Recognition of a hemerythrin-like protein by a nanobody

The target was a hemerythrin-like domain-containing protein from Rhodospirillales. Its binding site lay mostly on helices and mixed hydrophobic side chains with charged ones, many of them acidic. None of the binders was made or assayed, so all structures and outcomes here are computed predictions.

Target sequence: MIEINFPPLDSDHRFLMAMLDELARAAREGADANLLEDQSLEVTASLESHFAKEERMLEECLDAKRGQHMARHAELLDSMSAMNGAVLSALGPVGAYERVMSFANELALEVAAFDLEAAPGILALQKS

Starting nanobody sequence: QVQLVESGGGLVQAGGSLRLSCAASGYTSGIIFTGWFRQAPGKEREGVAAMYTKSGSTLYADSVKGRFTISRDKGKNTVYLQMDSLKPEDTATYYCAASVRSPGGRSQMQWGQGTQVTVSS

The two are predicted to dock like this:
């Protein structure tokens, strides 16, 4: 019998995507650099918290690819941090929107990779 | 240093309503983001609703969209969560949290102590 009992981070992912959608919307509407800075800062902080949870789970299950996931997390955090208010303002509304949505897509790909690669190890720990 | 005090939790029947309040004091000029998070027993803490201080822009978890409304008191450092059409799965401890600007271009989350919301069938 298969038990599906651990999407503990689905709500984090959905909330992060909502935050990225809001950042993209604000950029598209021409929000000033200070407003975009505050929103970018909060996305970065939320992403750091989310990745810390994932990395804790990877370590607990001794996931063989945890180094790869941690490297991808660091790259995504660098990319997110680079989308500060000054950069987004300089790109203009359309360019900033596209930059934020491109990042959101990259994040979604890493979340999917984590789910596929980490789920067997997490399930095995629950059965031991 | 920011202090957050939640109030308004309690027991309510399914379909009912509650209004949570979060009063902030201290270094409130540094708050960039205020929100509500919840945690049910055995689950990770999850975001429910949030508001950016400068823009007033709001965010909601999909599970509460259309039922919960975040708002704030003009002229006071108080943020509210109006919870309508409550369901048993909304049962959780609800925490107020504020993201506060810190040195070095970073922010830190400050948390309230939490208030219990219990929705009976």
């Amino acid at each position: 019998m298969i038990e599906i009992n651990f999407p503990p981070l689905d709500s984090d992912h959905r909330f992060l995507m909502a935050m990225l959608d809001e950042l993209a919307r604000a950029a598209r509407e021409g929000a000033d650099a200070n407003l975009l800075e505050d929103q970018s800062l909060e996305v970065t902080a939320s992403l750091e918290s989310h990745f810390a949870k994932e990395e804790r789970m990877l370590e607990e299950c001794l996931d063989a690819k945890r180094g790869q996931h941690m490297a991808r997390h660091a790259e995504l955090l660098d990319s997110m941090s680079a989308m500060n208010g000054a950069v987004l303002s300089a790109l203009g509304p359309v360019g900033a929107y596209e930059r934020v949505m491109s990042f959101a897509n990259e994040l979604a790909l890493e979340v999917a990779a984590f789910d596929l690669e980490a789920a067997p190890g997490i399930l095995a720990l629950q059965k031991s | 240093q920011v202090q957050l005090v939640e109030s308004g939790g309690g027991l309510v029947q399914a379909g009912g309503s509650l209004r949570l309040s979060c009063a902030a004091s201290g270094y409130t000029s540094g708050i960039i983001f205020t929100g509500w998070f919840r945690q049910a027993p055995g689950k990770e803490r999850e975001g429910v609703a949030a508001m950016y201080t400068k823009s007033g822009s709001t965010l909601y978890a999909d599970s509460v969209k259309g039922r919960f409304t975040i708002s704030r008191d003009k002229g006071k450092n108080t943020v509210y969560l109006q919870m309508d059409s409550l369901k048993p799965e909304d049962t959780a401890t609800y925490y107020c949290a504020a993201s506060v600007r810190s040195p070095g271009g970073r922010s830190q989350m400050q948390w309230g102590q939490g208030t219990q919301v219990t929705v009976s069938s």

Numbering runs sequentially along each chain, without an antibody scheme. Initially, the nanobody's CDR1 rested against target Met19, Asp38, Leu41 and Glu42. CDR2 spanned a stretch from target Phe15 to Glu42, CDR3 made polar contacts with Asp38 and Glu42, and framework Glu46 hydrogen-bonded to target Ser11. Each design was built on, and compared with, the running best, at first this starting nanobody.

Ser57Leu, in CDR2, was predicted to bind far worse. The serine had hydrogen-bonded to target Glu22 and Arg25, and the variant had no reliable placement on the target. Leucine was probably disfavored because it brought bulk but no hydroxyl to these charged partners.

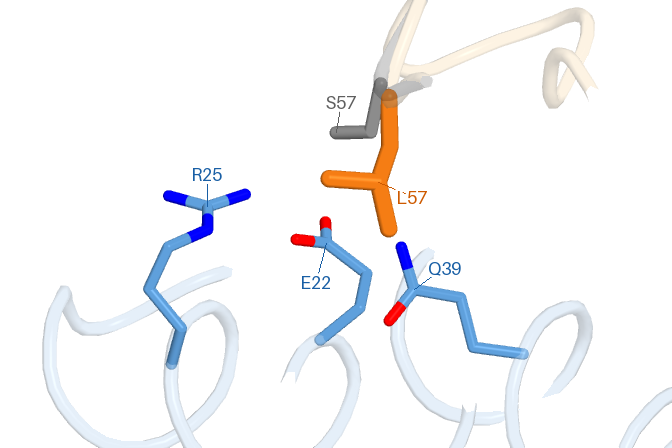
Ser57Leu overlaid on the earlier pose near target Glu22, Arg25 and Gln39, with the old side chain gray, the new one orange and target residues blue. In every panel, a dashed line is a polar contact in that particular model; only those that persist from model to model count as bonds in the text.

With Ser55Asp, also in CDR2, predicted affinity fell sharply. Ser55 had only grazed target Leu35 and Gln39, yet the modelled binding mode became uncertain. A carboxylate may have been unwelcome beside a leucine on an already acidic surface.

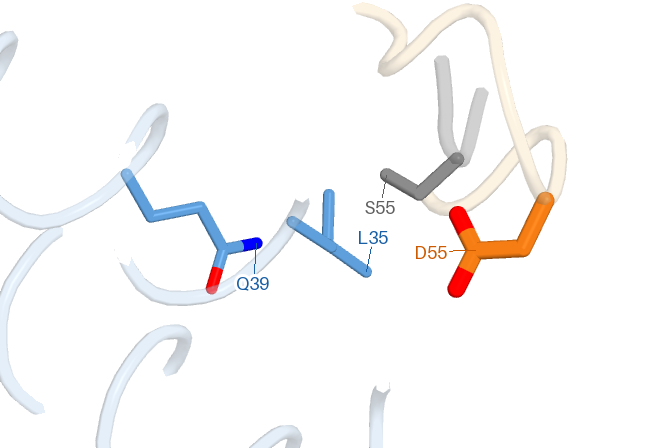
Ser55Asp with target Leu35 and Gln39.

The CDR3 pair Gly105Asp/Arg106Thr scored far below the running best. Both original residues had brushed target Leu41, and the arginine also lay near Glu48. No dependable complex emerged. Shifting the loop toward negative charge or losing glycine's flexibility could have been responsible, but the changes were not separated.

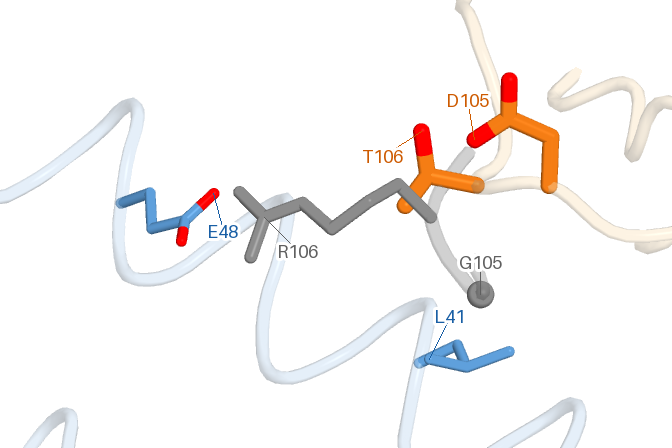
Gly105Asp/Arg106Thr with target Leu41 and Glu48.

Leu59Val, in CDR2, greatly improved predicted binding and became the running best. Leucine had lain against target Phe15, Ala18 and Met19; valine kept these neighbors and added Glu22. Its shape may have fitted this hydrophobic patch better than leucine's, although the added contact hardly accounted for so large a gain.

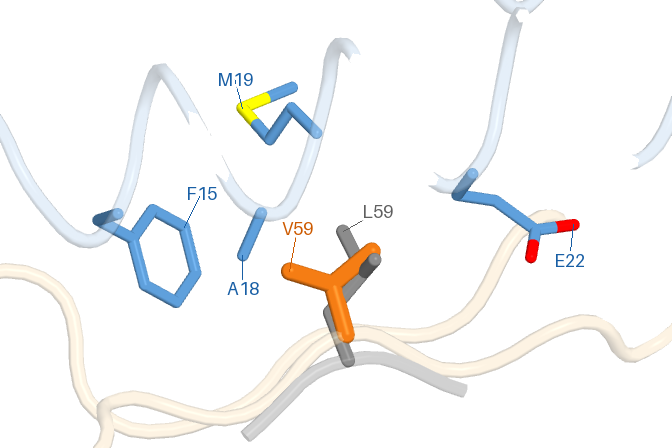
Leu59Val with target Phe15, Ala18, Met19 and Glu22.

Predicted affinity decreased with Ser55Gln. In the running best, serine rested against target Leu35, as did the glutamine replacing it. However, binder Ser57 lost its hydrogen bond to Arg25 and its close fit against Glu22, and binder Glu46 sat less snugly on Ser11. Together with the aspartate result, this suggested that position 55 suited a small residue.

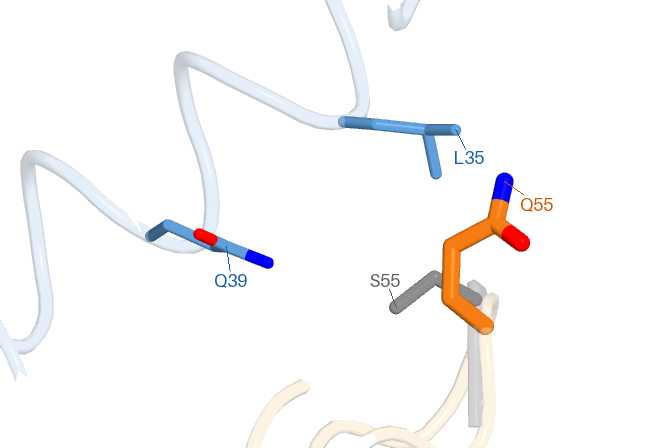
Ser55Gln with target Leu35 and Gln39.

Arg106His, in CDR3, left predicted binding essentially unchanged and was not kept. In the running best, the arginine formed a salt bridge with target Glu48, whereas histidine only skimmed Leu41. The bridge apparently contributed little, as is common for ion pairs exposed to water.

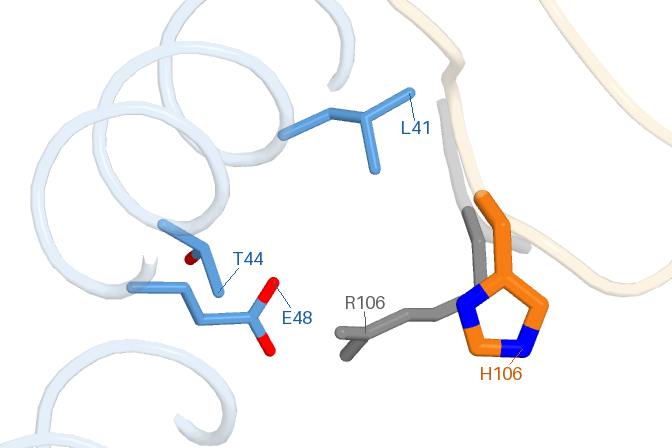
Arg106His with target Leu41, Thr44 and Glu48.

Tyr52Leu, in CDR2, reduced predicted binding severely. The tyrosine had lain against target Gln39 and Glu42, and without it the nanobody could not be positioned with confidence. Leucine presumably could not replace the broad ring and hydroxyl tip among these polar side chains.

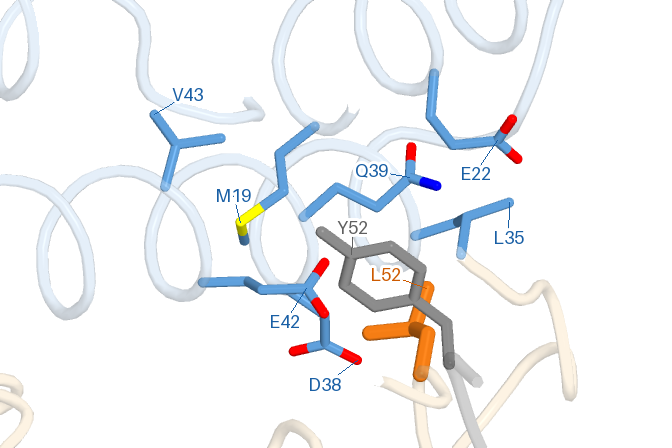
Tyr52Leu with surrounding target residues, including Gln39 and Glu42.

Ser107Asn, in CDR3, was predicted to bind much worse. Serine had made glancing contact with target Leu41, Glu42 and Ala45, and asparagine kept the first two. So small a difference in contacts did not explain the loss.

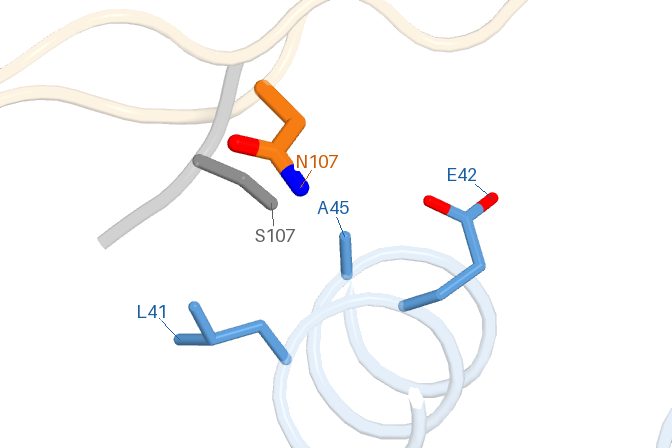
Ser107Asn with target Leu41, Glu42 and Ala45.

Arg101Gln/Arg106Asn, both in CDR3, caused a large fall in predicted affinity. The arginines' salt bridges to target Asp38 and Glu48, respectively, disappeared. Gln101 merely brushed Leu41, Asn106 found no stable partner, and binder Ser57 lost its bond to Arg25. The tolerance of histidine at 106 pointed toward Arg101 as the more important residue, although that change was never tried alone.

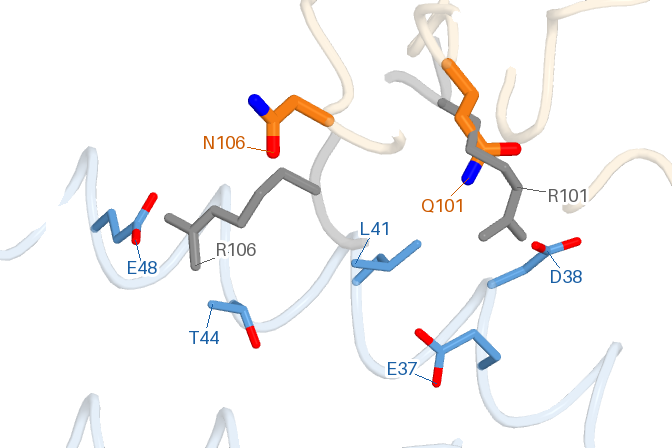
Arg101Gln/Arg106Asn with target Asp38, Leu41, Glu48 and their neighbors.

Ile32Lys, in CDR1, scored below the running best by a wide margin. Isoleucine had nestled against target Asp38 and Leu41, while the lysine variant had no well-defined docked position. Despite the nearby acid, hydrophobic contact with Leu41 seemed to matter more here than added positive charge.

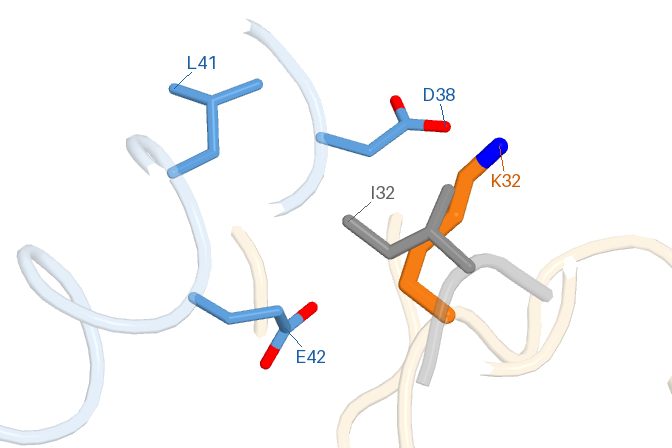
Ile32Lys with target Asp38, Leu41 and Glu42.

For Val59Lys, in CDR2, predicted binding was greatly reduced. Valine's contacts with target Phe15, Ala18, Met19 and Glu22 gave way to an uncertain arrangement. Burying a charge against this mostly nonpolar patch was the likely cost.

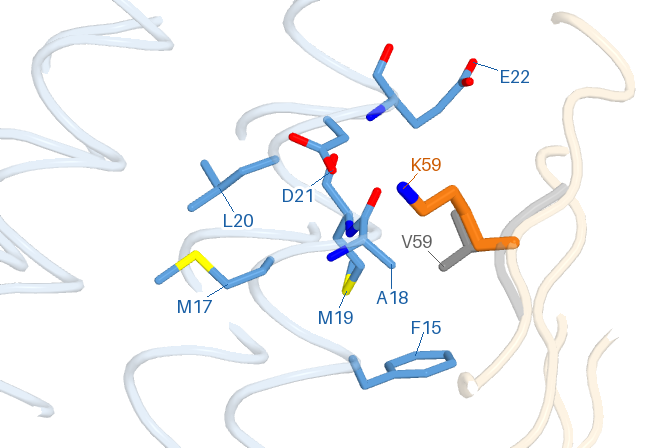
Val59Lys overlaid on the earlier pose near target Phe15, Ala18, Met19 and Glu22.

Predicted affinity dropped steeply with the CDR3 pair Ser99Trp/Arg106His. Ser99 had hydrogen-bonded to target Glu42 and Arg106 had paired with Glu48, but the variant yielded no convincing complex. Because Arg106His alone had been neutral, the tryptophan was the probable cause, perhaps being too large for the space.

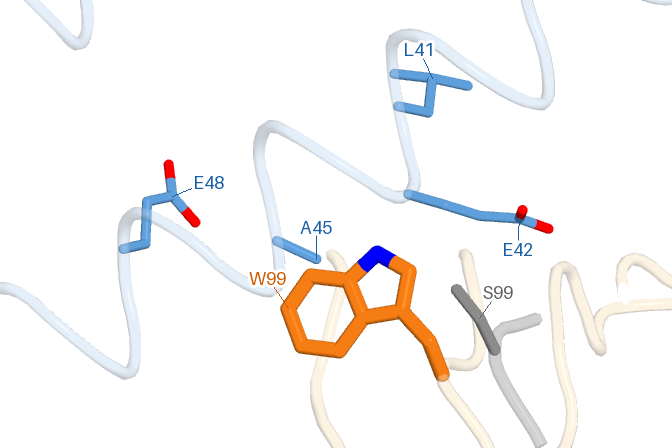
Ser99Trp with target Leu41, Glu42, Ala45 and Glu48.

Lys54Ile, in CDR2, was predicted to bind far worse. The lysine had done two jobs, lying against target Leu35 and forming a salt bridge with Asp38. Isoleucine preserved only the contact with Leu35. The missing ion pair was the likeliest explanation, since lysine can offer both a hydrocarbon stem to a nonpolar neighbor and a charged tip to an acid.

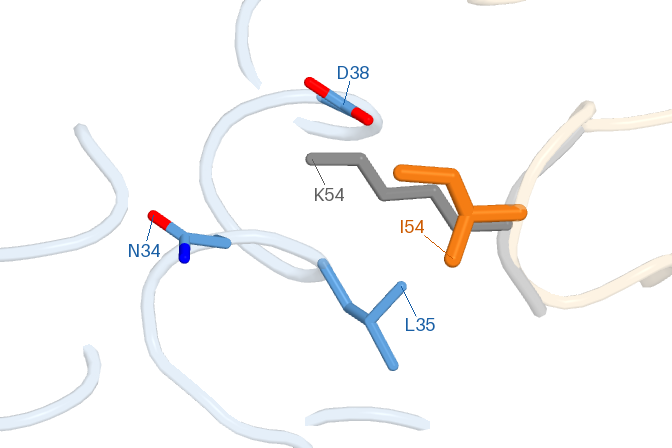
Lys54Ile with target Asn34, Leu35 and Asp38.

Phe33Ser/Met109Arg, in CDR1 and CDR3, increased predicted affinity and was carried forward. Phenylalanine had pressed against target Met19 and Glu42, and methionine had only grazed the latter. Now Ser33 hydrogen-bonded to Glu42, while Arg109 formed a salt bridge with it and a hydrogen bond to target Ser46. Binder Ser57 lost its bond to Arg25 and its close fit against Glu22. Giving the Glu42 carboxylate polar partners plausibly outweighed this, though neither change could be credited individually.

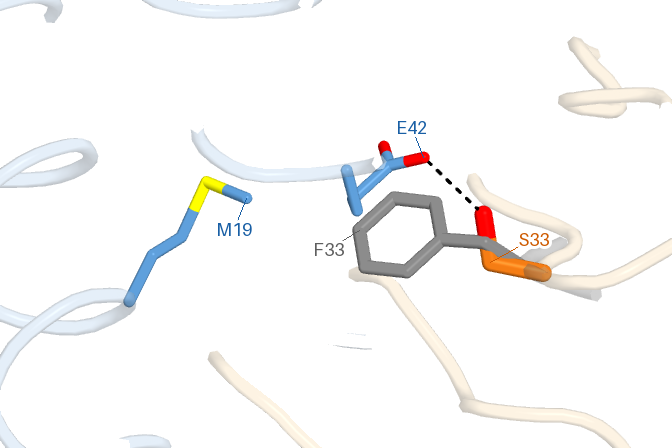
Phe33Ser with target Met19 and Glu42.

With Ser99Leu, in CDR3, predicted affinity rose, and this design became the running best. Serine's hydrogen bond to target Glu42 was exchanged for close contact with Leu41, Glu42 and Ala45, and binder Arg106 lost its salt bridge to Glu48. Leucine seemed to cover a nonpolar spot that serine was too small to fill and tryptophan perhaps too large to enter. With binder Ser33 and Arg109 now engaging Glu42, the serine's hydrogen bond may have been dispensable.

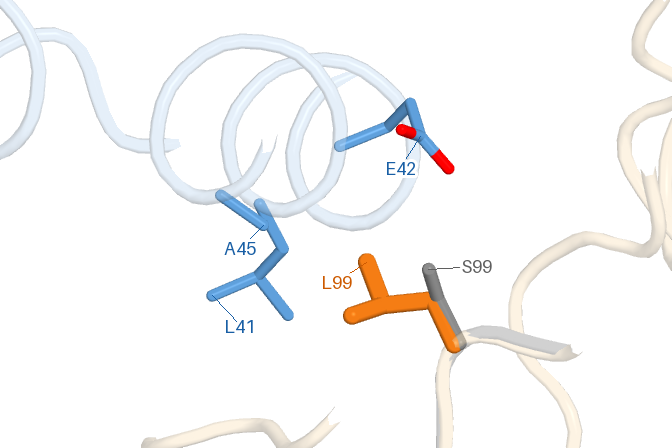
Ser99Leu with target Leu41, Glu42 and Ala45.

Ala50Arg/Val59Phe, both in CDR2, left predicted binding about the same and was not adopted. Alanine had scarcely reached target Phe15, whereas arginine lay against Phe15 and Glu42, formed a salt bridge with Glu42 and hydrogen-bonded to Ser46. Phenylalanine kept valine's neighbors, Phe15, Ala18, Met19 and Glu22. Elsewhere, binder Tyr52, Asp62 and Ser107 gained contact with target Glu22, Arg14 and Leu41, respectively, while binder Glu46 parted from Ser11 and Lys54 drew away from Leu35. Gains and losses may have cancelled, and Arg50 may have added little because Arg109 already served the same polar partners.

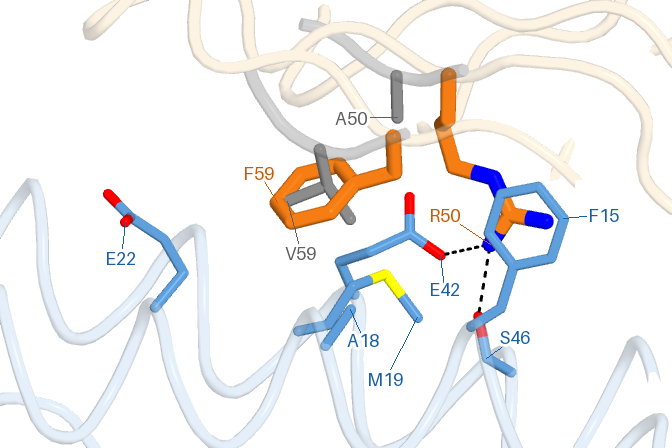
Ala50Arg/Val59Phe with target Phe15, Ala18, Met19, Glu22, Glu42 and Ser46.

The best design overall carried Phe33Ser/Leu59Val/Ser99Leu/Met109Arg. It was predicted to bind far better than the starting nanobody, and its interface was modelled with confidence. The framework also took part: binder Glu44 and Asp62 formed salt bridges with target Arg56 and Arg14, the backbone of Arg45 hydrogen-bonded to Lys53, Glu46 bonded to Ser11, and Ala61 rested against Phe15.

Final nanobody sequence: QVQLVESGGGLVQAGGSLRLSCAASGYTSGIISTGWFRQAPGKEREGVAAMYTKSGSTVYADSVKGRFTISRDKGKNTVYLQMDSLKPEDTATYYCAALVRSPGGRSQRQWGQGTQVTVSS

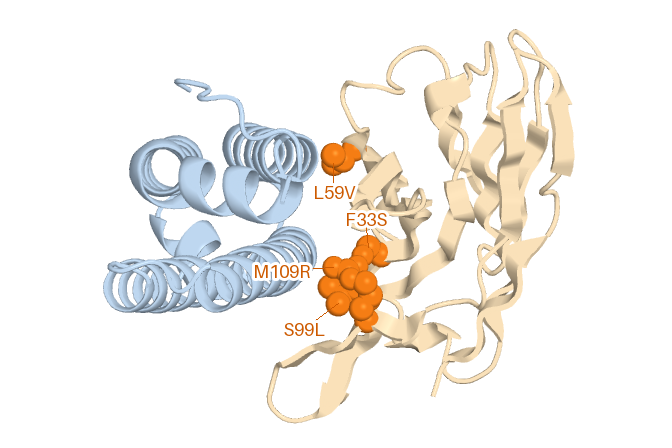
The final complex, with the target pale blue, the nanobody pale orange and the side chains that differ from the start as orange spheres.

For this target, the predictions favored hydrophobic side chains of moderate size on the nonpolar patches. Valine at binder position 59 suited target Phe15, Ala18 and Met19, while isoleucine at 32 and leucine at 99 covered Leu41, the latter also reaching Ala45. The target's acids favored positive or hydrogen-bonding partners: Lys54 and probably Arg101 for Asp38, Ser33 together with Arg109 for Glu42, and Ser57 for Glu22. Tyrosine was preferred at 52, against Gln39 and Glu42, and serine at 55 and 107, whereas the bridge from Arg106 to Glu48 appeared expendable.

The predictions disfavored lysine at the hydrophobic positions 32 and 59, aliphatic replacements at 52, 54 and 57, larger or acidic residues at 55, asparagine at 107 and probably tryptophan at 99. They favored matching each side chain's size and polarity to its immediate neighbors, since neither extra positive charge nor extra contact was enough in itself.